Client: An isoleucine in a target loop stands out at this site, with binder side chains gathered around it. The target is a carboxypeptidase-like regulatory domain-containing protein from Bacteroidota, and the design is a helical minibinder of 80 residues.

Target: MKKLLYIFLFISFSAVSFSGNSDKEKKVIATTQKTLAGKITDVTGESIAGAKITINETGETFFADLEGNFKLTVKTDKVYSISINTIGFQPLEVKSNTLSLFSDLSLKELN

Starting binder: SDAAKEALAAELIAAGPEGAERFHRETVRFLRKTLRERRKANPGEPPTPEDRAILAAIIFLLEVREIVQPRFREIYGLPQ

The two are predicted to dock like this:
Amino acid sequence: MKKLLYIFLFISFSAVSFSGNSDKEKKVIATTQKTLAGKITDVTGESIAGAKITINETGETFFADLEGNFKLTVKTDKVYSISINTIGFQPLEVKSNTLSLFSDLSLKELN
Amino acid sequence: SDAAKEALAAELIAAGPEGAERFHRETVRFLRKTLRERRKANPGEPPTPEDRAILAAIIFLLEVREIVQPRFREIYGLPQ
């Protein structure tokens, strides 16, 4: 019992001394990613398979699956421009801060 | 494969901008219609290898279009 208390006090003292002077770097940044997800449809609600999703700032690309579902990961401290583009439809651009885990995105046909 | 994409892109470049756009739109529309009909015929069933192949073909054609469109902009000075 007294040995554990002594060890505990030693750890606490070391932690205070160690962190006291210059740690201006925020460790919180290490957990700064979030997942965005949703479904790409036409204006009638039909799924659009294989639509391309691009994060414009990074050039990273993803493709919707056979049911029009997509998933992508972004940093939480930035707002990204997300382009959705595929053959036969008008391009759609949205900001990442308007998306969630359940985003529904509708594309208009070019005709 | 990259070789298959380049081979099709060369054929579409030779066909010109209108021919290439018609090919892309008609072919992707057909593939999407086919996939939609297959999924509606088998509701709730997992994707078949044929379903995945149709999706892969759609993605392949999108990637070919990305090769072709910059070449048309260079050759014809077209905004896109």

Consultant: That residue is target Ile87, which meets binder helices 2 and 3. Nothing here comes from an assay; all structures and effects on binding are a model's predictions. Each round is compared with the parent, meaning the best design so far. Replaced residues are always the binder's, and the partners they touch are the target's.

Client: In helix 2, Arg32 touches target Ile48 and hydrogen-bonds to Thr86 and the backbone of Ala49 and Ile87. In helix 3, Leu55 lies against Ala49, Asp65 and Leu66. Do Arg32 to Met and Leu55 to His reduce the binder's hold?

Consultant: Yes, the predicted hold is reduced, so the parent stays. Met32 keeps only Ile48, while His55 retains leucine's partners and bonds to the target's Ala64 backbone. Losing arginine's hydrogen bonds is the likely cost.

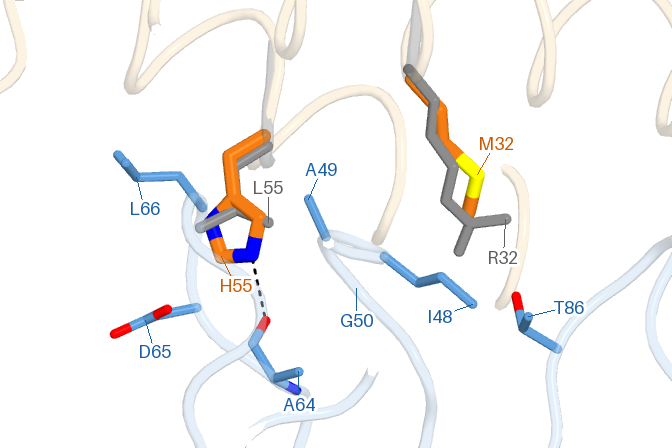
Arg32 to Met and Leu55 to His near target Ile48, Ala64 and Leu66, with old side chains gray, new ones orange and target residues blue. In every panel, a dashed line is a polar contact in that particular model; only those that persist from model to model count as bonds in the text.

Client: Loop residue Pro47 rests on target Leu66, and Ile59 in helix 3 on Phe63. Do Pro47 to Glu and Ile59 to Gln weaken the interaction?

Consultant: Yes, the modelled interaction weakens greatly. No reliable pose emerges, so any explanation is tentative, but both replacements offer polar groups to hydrophobic partners.

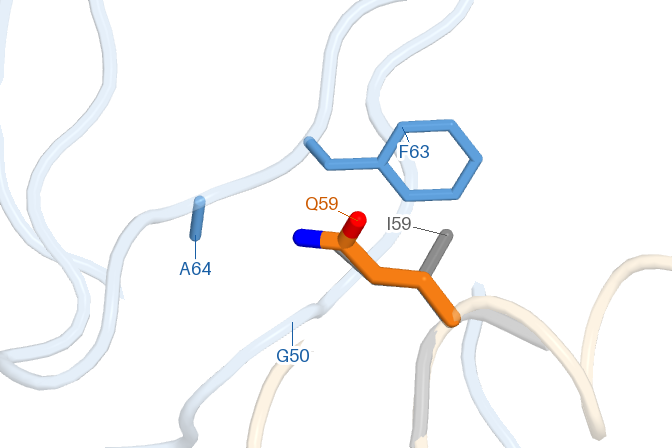
Ile59 to Gln, laid onto the parent's pose beside target Phe63.

Client: Does Leu55 to His alone, at the contact with target Ala49, Asp65 and Leu66, favour binding or disfavour it?

Consultant: It strongly favours predicted binding and becomes the parent. His55 stays against Asp65 and Leu66 and hydrogen-bonds to the Ala64 backbone, which a leucine side chain cannot do. That bond probably explains the gain, and the result points to Met32 as the earlier liability.

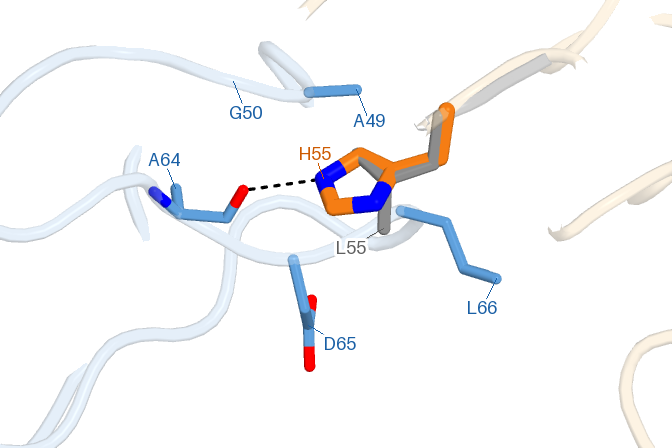
Leu55 to His beside target Ala64, Asp65 and Leu66.

Client: Thr27 in helix 2 meets target Ile7, and Asp51 in helix 3 grazes Leu66. Do Thr27 to Ile and Asp51 to Tyr loosen the hold?

Consultant: Yes, the computed hold falls sharply. The binder cannot be placed with confidence, so contacts offer no explanation, though the larger side chains may crowd their surroundings.

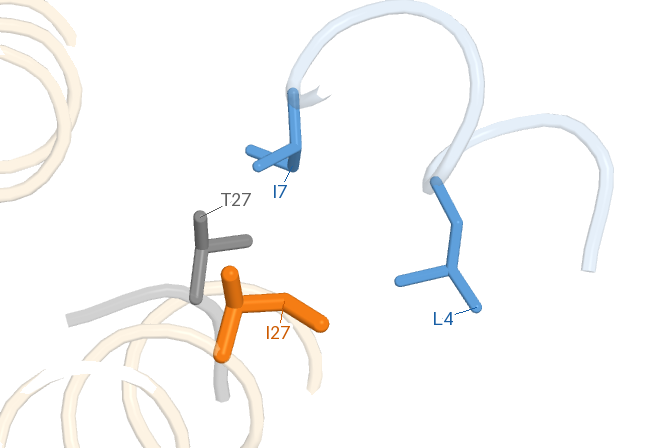
Thr27 to Ile near target Leu4 and Ile7.

Client: Along helix 2, Glu21 skims target Ile87, Leu35 touches Leu66 and Lys40 pairs with Glu46; Arg65 in helix 3 leans on Ile87. Do Glu21 to Asp, Leu35 to Pro, Lys40 to Ile and Arg65 to Lys weaken the interaction?

Consultant: Yes, it is predicted to weaken. Asp21 and Ile40 have no lasting partner, and Lys65 hardly reaches Ile87. Pro35 still meets Leu66, but proline lacks the backbone hydrogen a helix needs, making it a plausible culprit.

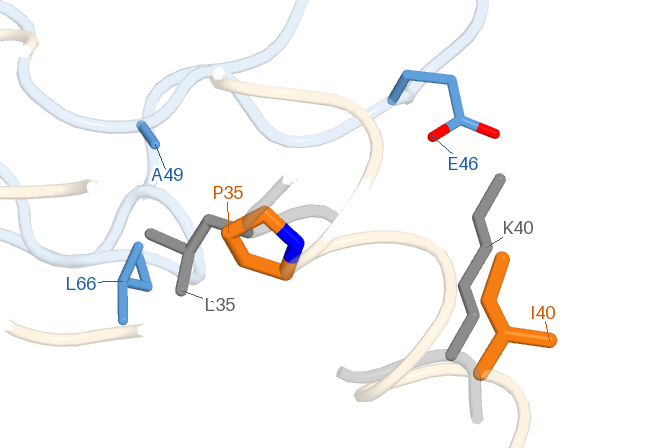
Leu35 to Pro and Lys40 to Ile near target Leu66 and Glu46.

Client: Arg22 in helix 2 brushes target Lys3, and Phe60 in helix 3 sits against Phe10. Do Arg22 to Tyr and Phe60 to Pro favour binding or disfavour it?

Consultant: They heavily disfavour it in the model. Neither new residue keeps a partner, and other contacts with the target helix at Lys3, Tyr6 and Ile7 disappear. Proline may distort helix 3 as well as removing an aromatic contact.

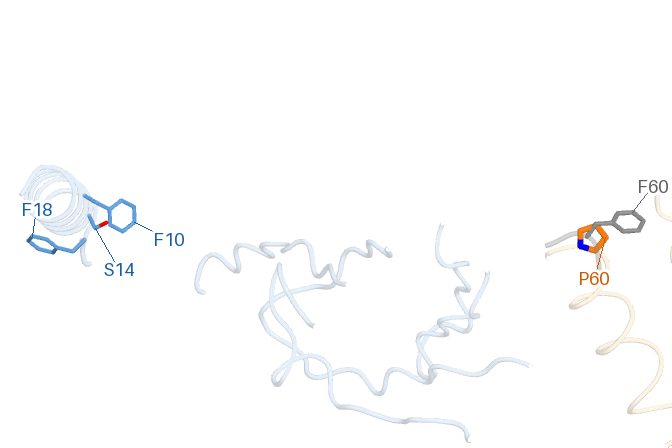
Phe60 to Pro near target Phe10, Ser14 and Phe18.

Client: Glu11 in helix 1 bonds to target Tyr6, Glu26 in helix 2 pairs with Lys3, His55 bonds to Ala64, and Ile59 touches Phe63. Do Glu11 to Met, Glu26 to Trp, His55 to Val and Ile59 to Tyr reduce the hold?

Consultant: Yes, the expected hold is much reduced. The binder shifts, Met11 and Trp26 lose their partners, and Val55 keeps only Leu66. Tyr59 takes over the Ala64 backbone bond, apparently without making up for those losses.

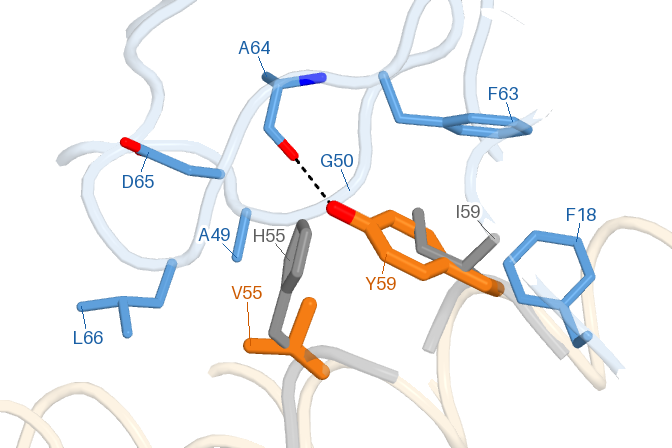
His55 to Val and Ile59 to Tyr near target Phe63, Ala64 and Leu66.

Client: Binder Glu63 in helix 3 only grazes target Phe63. Does Glu63 to Gln weaken the interaction?

Consultant: No, the predicted interaction is essentially unaffected, and the parent stays. Gln63 touches just as lightly, suggesting that the charge matters little.

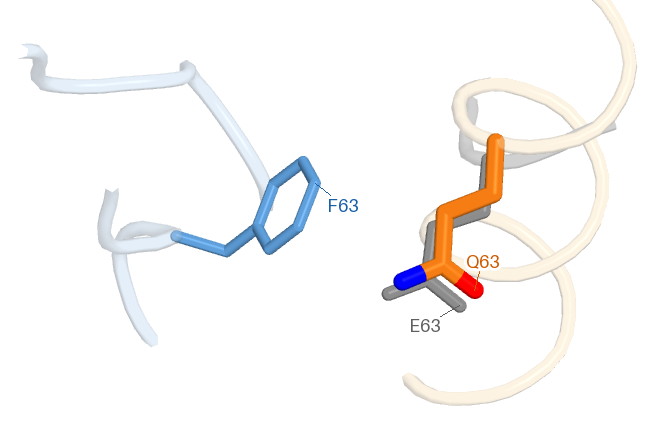
Glu63 to Gln beside target Phe63.

Client: Lys40 forms a salt bridge with target Glu46. Does Lys40 to His favour binding or disfavour it?

Consultant: Neither, the model suggests, so lysine remains. His40 hydrogen-bonds to Glu46; either that substitutes adequately or the bridge contributes little.

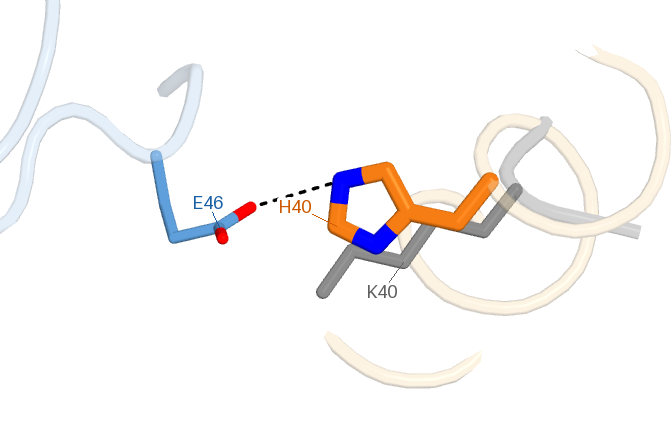
Lys40 to His beside target Glu46.

Client: Val28 in helix 2 touches target Ile87, and Leu62 in helix 3 covers Gly50 and Phe63. Do Val28 to His and Leu62 to Val reduce the hold?

Consultant: No, the predicted hold becomes firmer, and both enter the parent. His28 and Val62 each lie against Ile87, while binder Arg32 turns to target Asp42 and the Glu46 backbone. A closer fit around Ile87 may be responsible, though neither replacement can take sole credit.

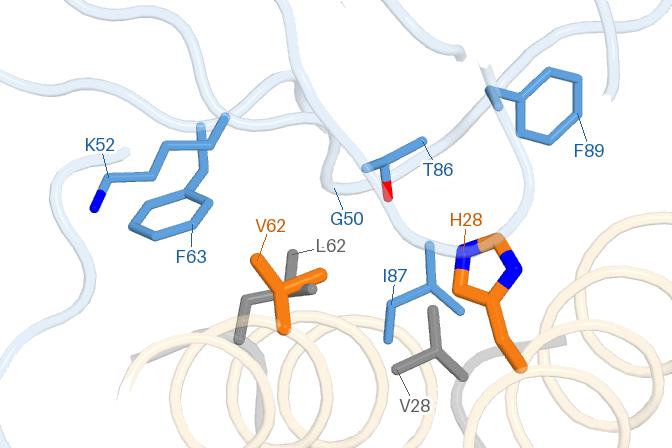
Val28 to His and Leu62 to Val near target Phe63, Thr86 and Ile87.

Client: Leu31 in helix 2 has no regular target partner, while Ile59 meets Phe63. Do Leu31 to Phe and Ile59 to Met weaken the interaction?

Consultant: Yes, the computed interaction is far weaker. Met59 still meets Phe63 and Phe31 finds no partner, but the pose moves, giving up contacts with target Lys3, Ile7 and Asp42. Altered packing between the binder's helices could be the cause.

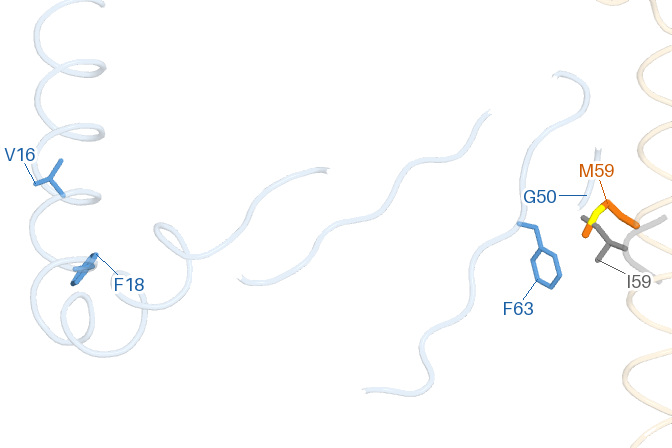
Ile59 to Met near target Gly50 and Phe63.

Client: His24 in helix 2 and Arg65 both touch target Ile87, and Glu63 now rests on Phe63. Arg32 pairs with target Asp42 and bonds to the Glu46 and Ser47 backbone. Do His24 to Leu, Arg32 to Leu, Glu63 to Gln and Arg65 to Gln favour binding or disfavour it?

Consultant: They favour modelled binding, and all are carried forward. Leu24 and Gln65 keep Ile87, Gln63 keeps Phe63, and Leu32 settles against Ile48 and Ala49. Binder Arg36 inherits the polar contacts of Arg32, so the group may succeed by adding hydrophobic packing while preserving those bonds.

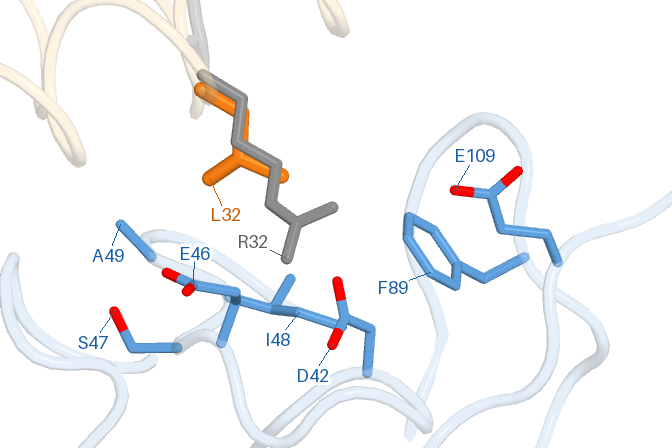
Arg32 to Leu near target Asp42, Ile48 and Ala49.

Client: Leu32 touches target Ile48 and Ala49. In helix 3, Leu61 grazes Ile87, Gln65 rests on it, and Glu66 pairs with Lys52. Do Leu32 to Met, Leu61 to Ile, Gln65 to Arg and Glu66 to Asp loosen the hold?

Consultant: No, the predicted hold is about the same, and the parent stands. Ile61 packs against Ile87 and Arg65 bonds to target Asn85, but Met32 loses Ala49 and Asp66 keeps only the salt bridge. Gains and losses may cancel.

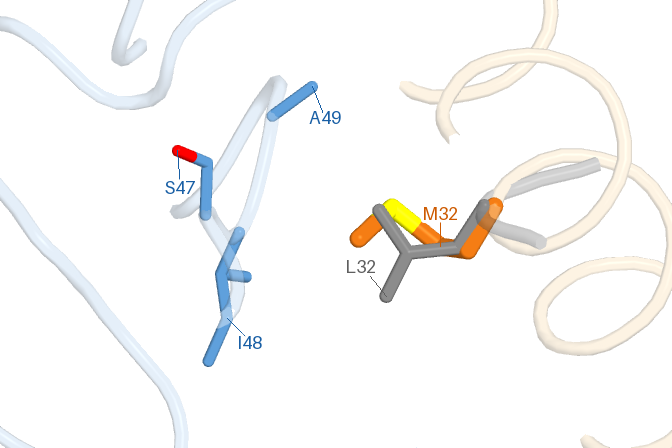
Leu32 to Met beside target Ile48 and Ala49.

Client: Glu11 hydrogen-bonds to target Tyr6. Does Glu11 to Gln weaken the interaction?

Consultant: No, the modelled interaction hardly changes. Gln11 makes no persistent contact, so that bond appears dispensable.

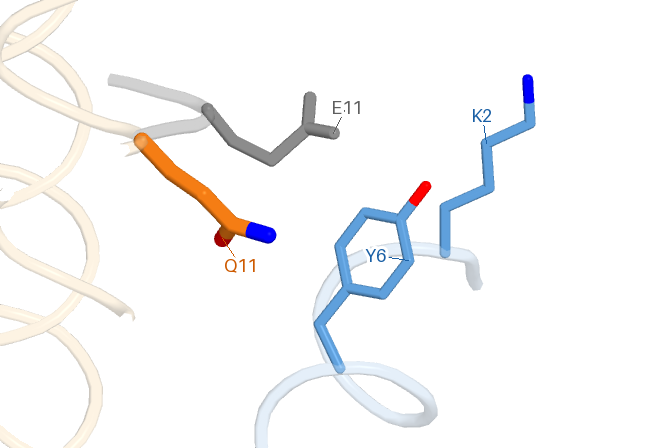
Glu11 to Gln near target Lys2 and Tyr6.

Client: Phe23 in helix 2 lies on target Lys3 and Tyr6, and Leu35 on Leu66. In helix 3, Ala53 skims Ile11 and Ile58 meets Ala49. Do Phe23 to Trp, Leu35 to Ile, Ala53 to Ile and Ile58 to Val favour binding or disfavour it?

Consultant: Neither, by prediction. Trp23 keeps Lys3, Ile35 adds Ala49, Ile53 still skims Ile11, and Val58 moves to Gly50. All remain hydrophobic, which probably makes the exchanges tolerable.

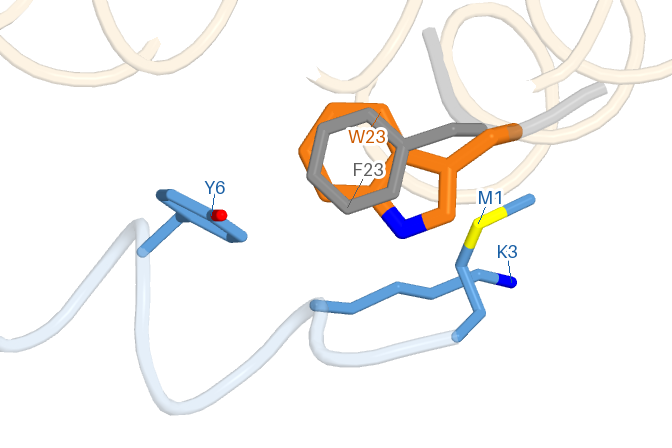
Phe23 to Trp beside target Lys3 and Tyr6.

Client: The unchanged parent has Glu11 bonded to target Tyr6 and Lys40 paired with Glu46. Do Glu11 to Val and Lys40 to Phe reduce the hold?

Consultant: No, the computed hold is essentially unaffected, although both contacts vanish. Such polar pairs may gain little over contact with water. This also makes Ile40 a less likely cause of the loss seen alongside Pro35.

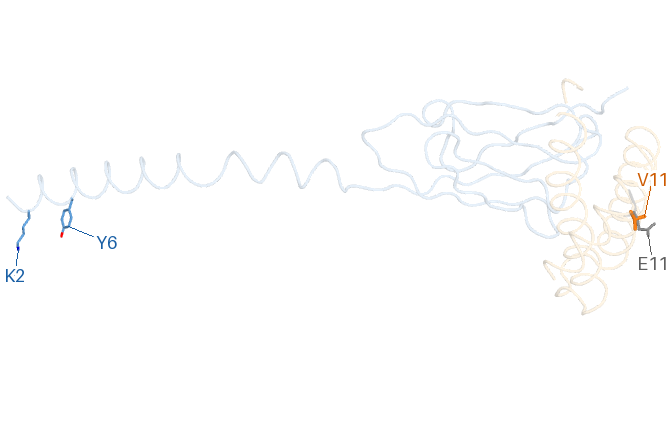
Glu11 to Val near target Lys2 and Tyr6.

Client: Ala4 in helix 1 has no consistent partner, and Phe60 touches target Phe10. Do Ala4 to Pro and Phe60 to Ile weaken the interaction?

Consultant: No, its predicted strength is similar, and neither is kept. The pose shifts, with both new residues meeting target Ile11. Position 60 apparently manages without a ring, and proline is generally easier to accommodate near a helix's start.

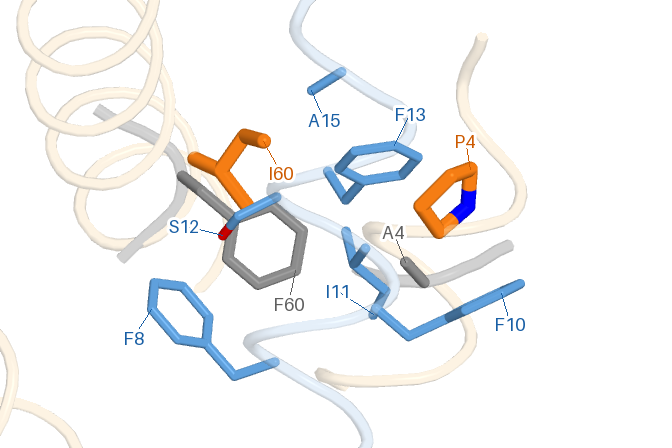
Ala4 to Pro and Phe60 to Ile near target Phe10 and Ile11.

Client: Ala56 in helix 3 just brushes target Ser14. Does Ala56 to Gly favour binding or disfavour it?

Consultant: Neither, it seems from the model. Gly56 loses a contact that was probably too light to matter.

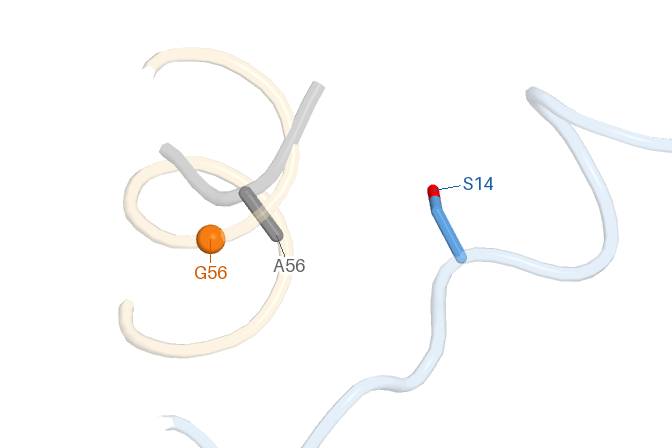
Ala56 to Gly beside target Ser14.

Client: Glu66 lies along target Lys52 and forms a salt bridge with it. Does Glu66 to Asp reduce the hold?

Consultant: No, the expected hold is much the same, so glutamate stays. The shorter Asp66 preserves the bridge, while binder Val62 picks up packing against Lys52, perhaps compensating for the lost length.

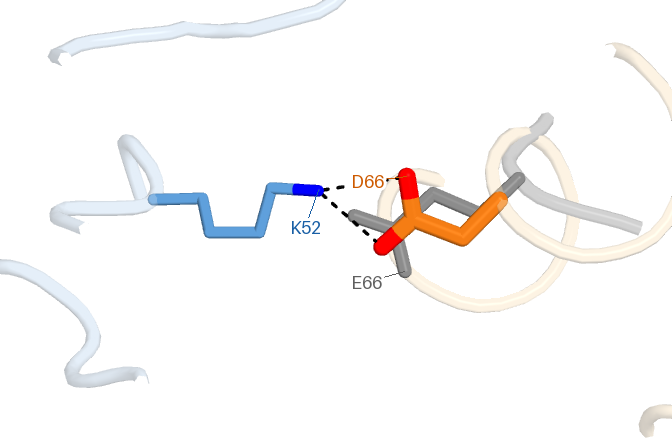
Glu66 to Asp beside target Lys52.

Client: Which design is best overall?

Consultant: The one carrying Leu24, His28, Leu32, His55, Val62, Gln63 and Gln65. It is predicted to bind far better than the start, with a confidently modelled interface.

Its sequence: SDAAKEALAAELIAAGPEGAERFLRETHRFLLKTLRERRKANPGEPPTPEDRAIHAAIIFLVQVQEIVQPRFREIYGLPQ

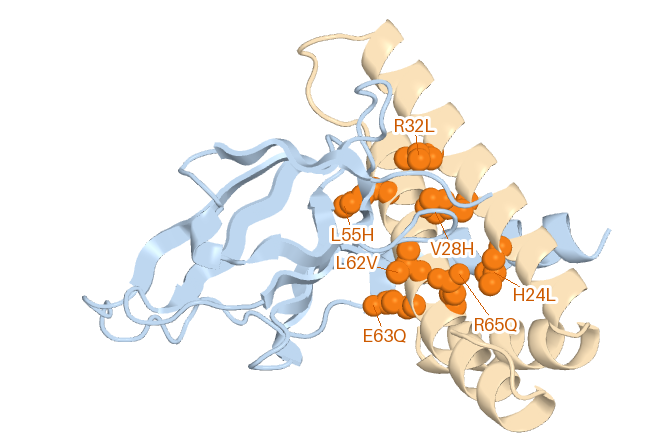
The whole final complex, with the target pale blue, the binder pale orange and side chains that differ from the start as orange spheres.

Client: What does this target want from a binder?

Consultant: The predictions most clearly favour histidine at binder position 55, where it can pack against target Ala49, Asp65 and Leu66 while bonding to the Ala64 backbone. It is the only replacement that improves the design when made alone.

They also favour surrounding target Ile87 with binder Leu24, His28, Val62 and Gln65. In the final complex, His28 adds hydrogen bonds to Thr86 and the Ile87 backbone. Nearby, hydrophobic Leu32 suits target Ile48 and Ala49 when binder Arg36 serves Asp42 and the neighbouring backbone. These preferences come from grouped replacements, so individual shares are uncertain.

Ile59 against target Phe63 is worth keeping, since every variant changing it fares far worse, although always alongside other replacements. Binder positions 23, 35, 58 and 60 accept the alternative hydrophobic side chains tried, apart from proline, and either acid serves at 66. Positions 11, 40, 56 and 63 look permissive.

The predictions argue against proline within helices 2 and 3, polar replacements facing target Leu66 and Phe63 from positions 47 and 59, and combinations that pull the binder away from Lys3 and Ile7 on the target helix.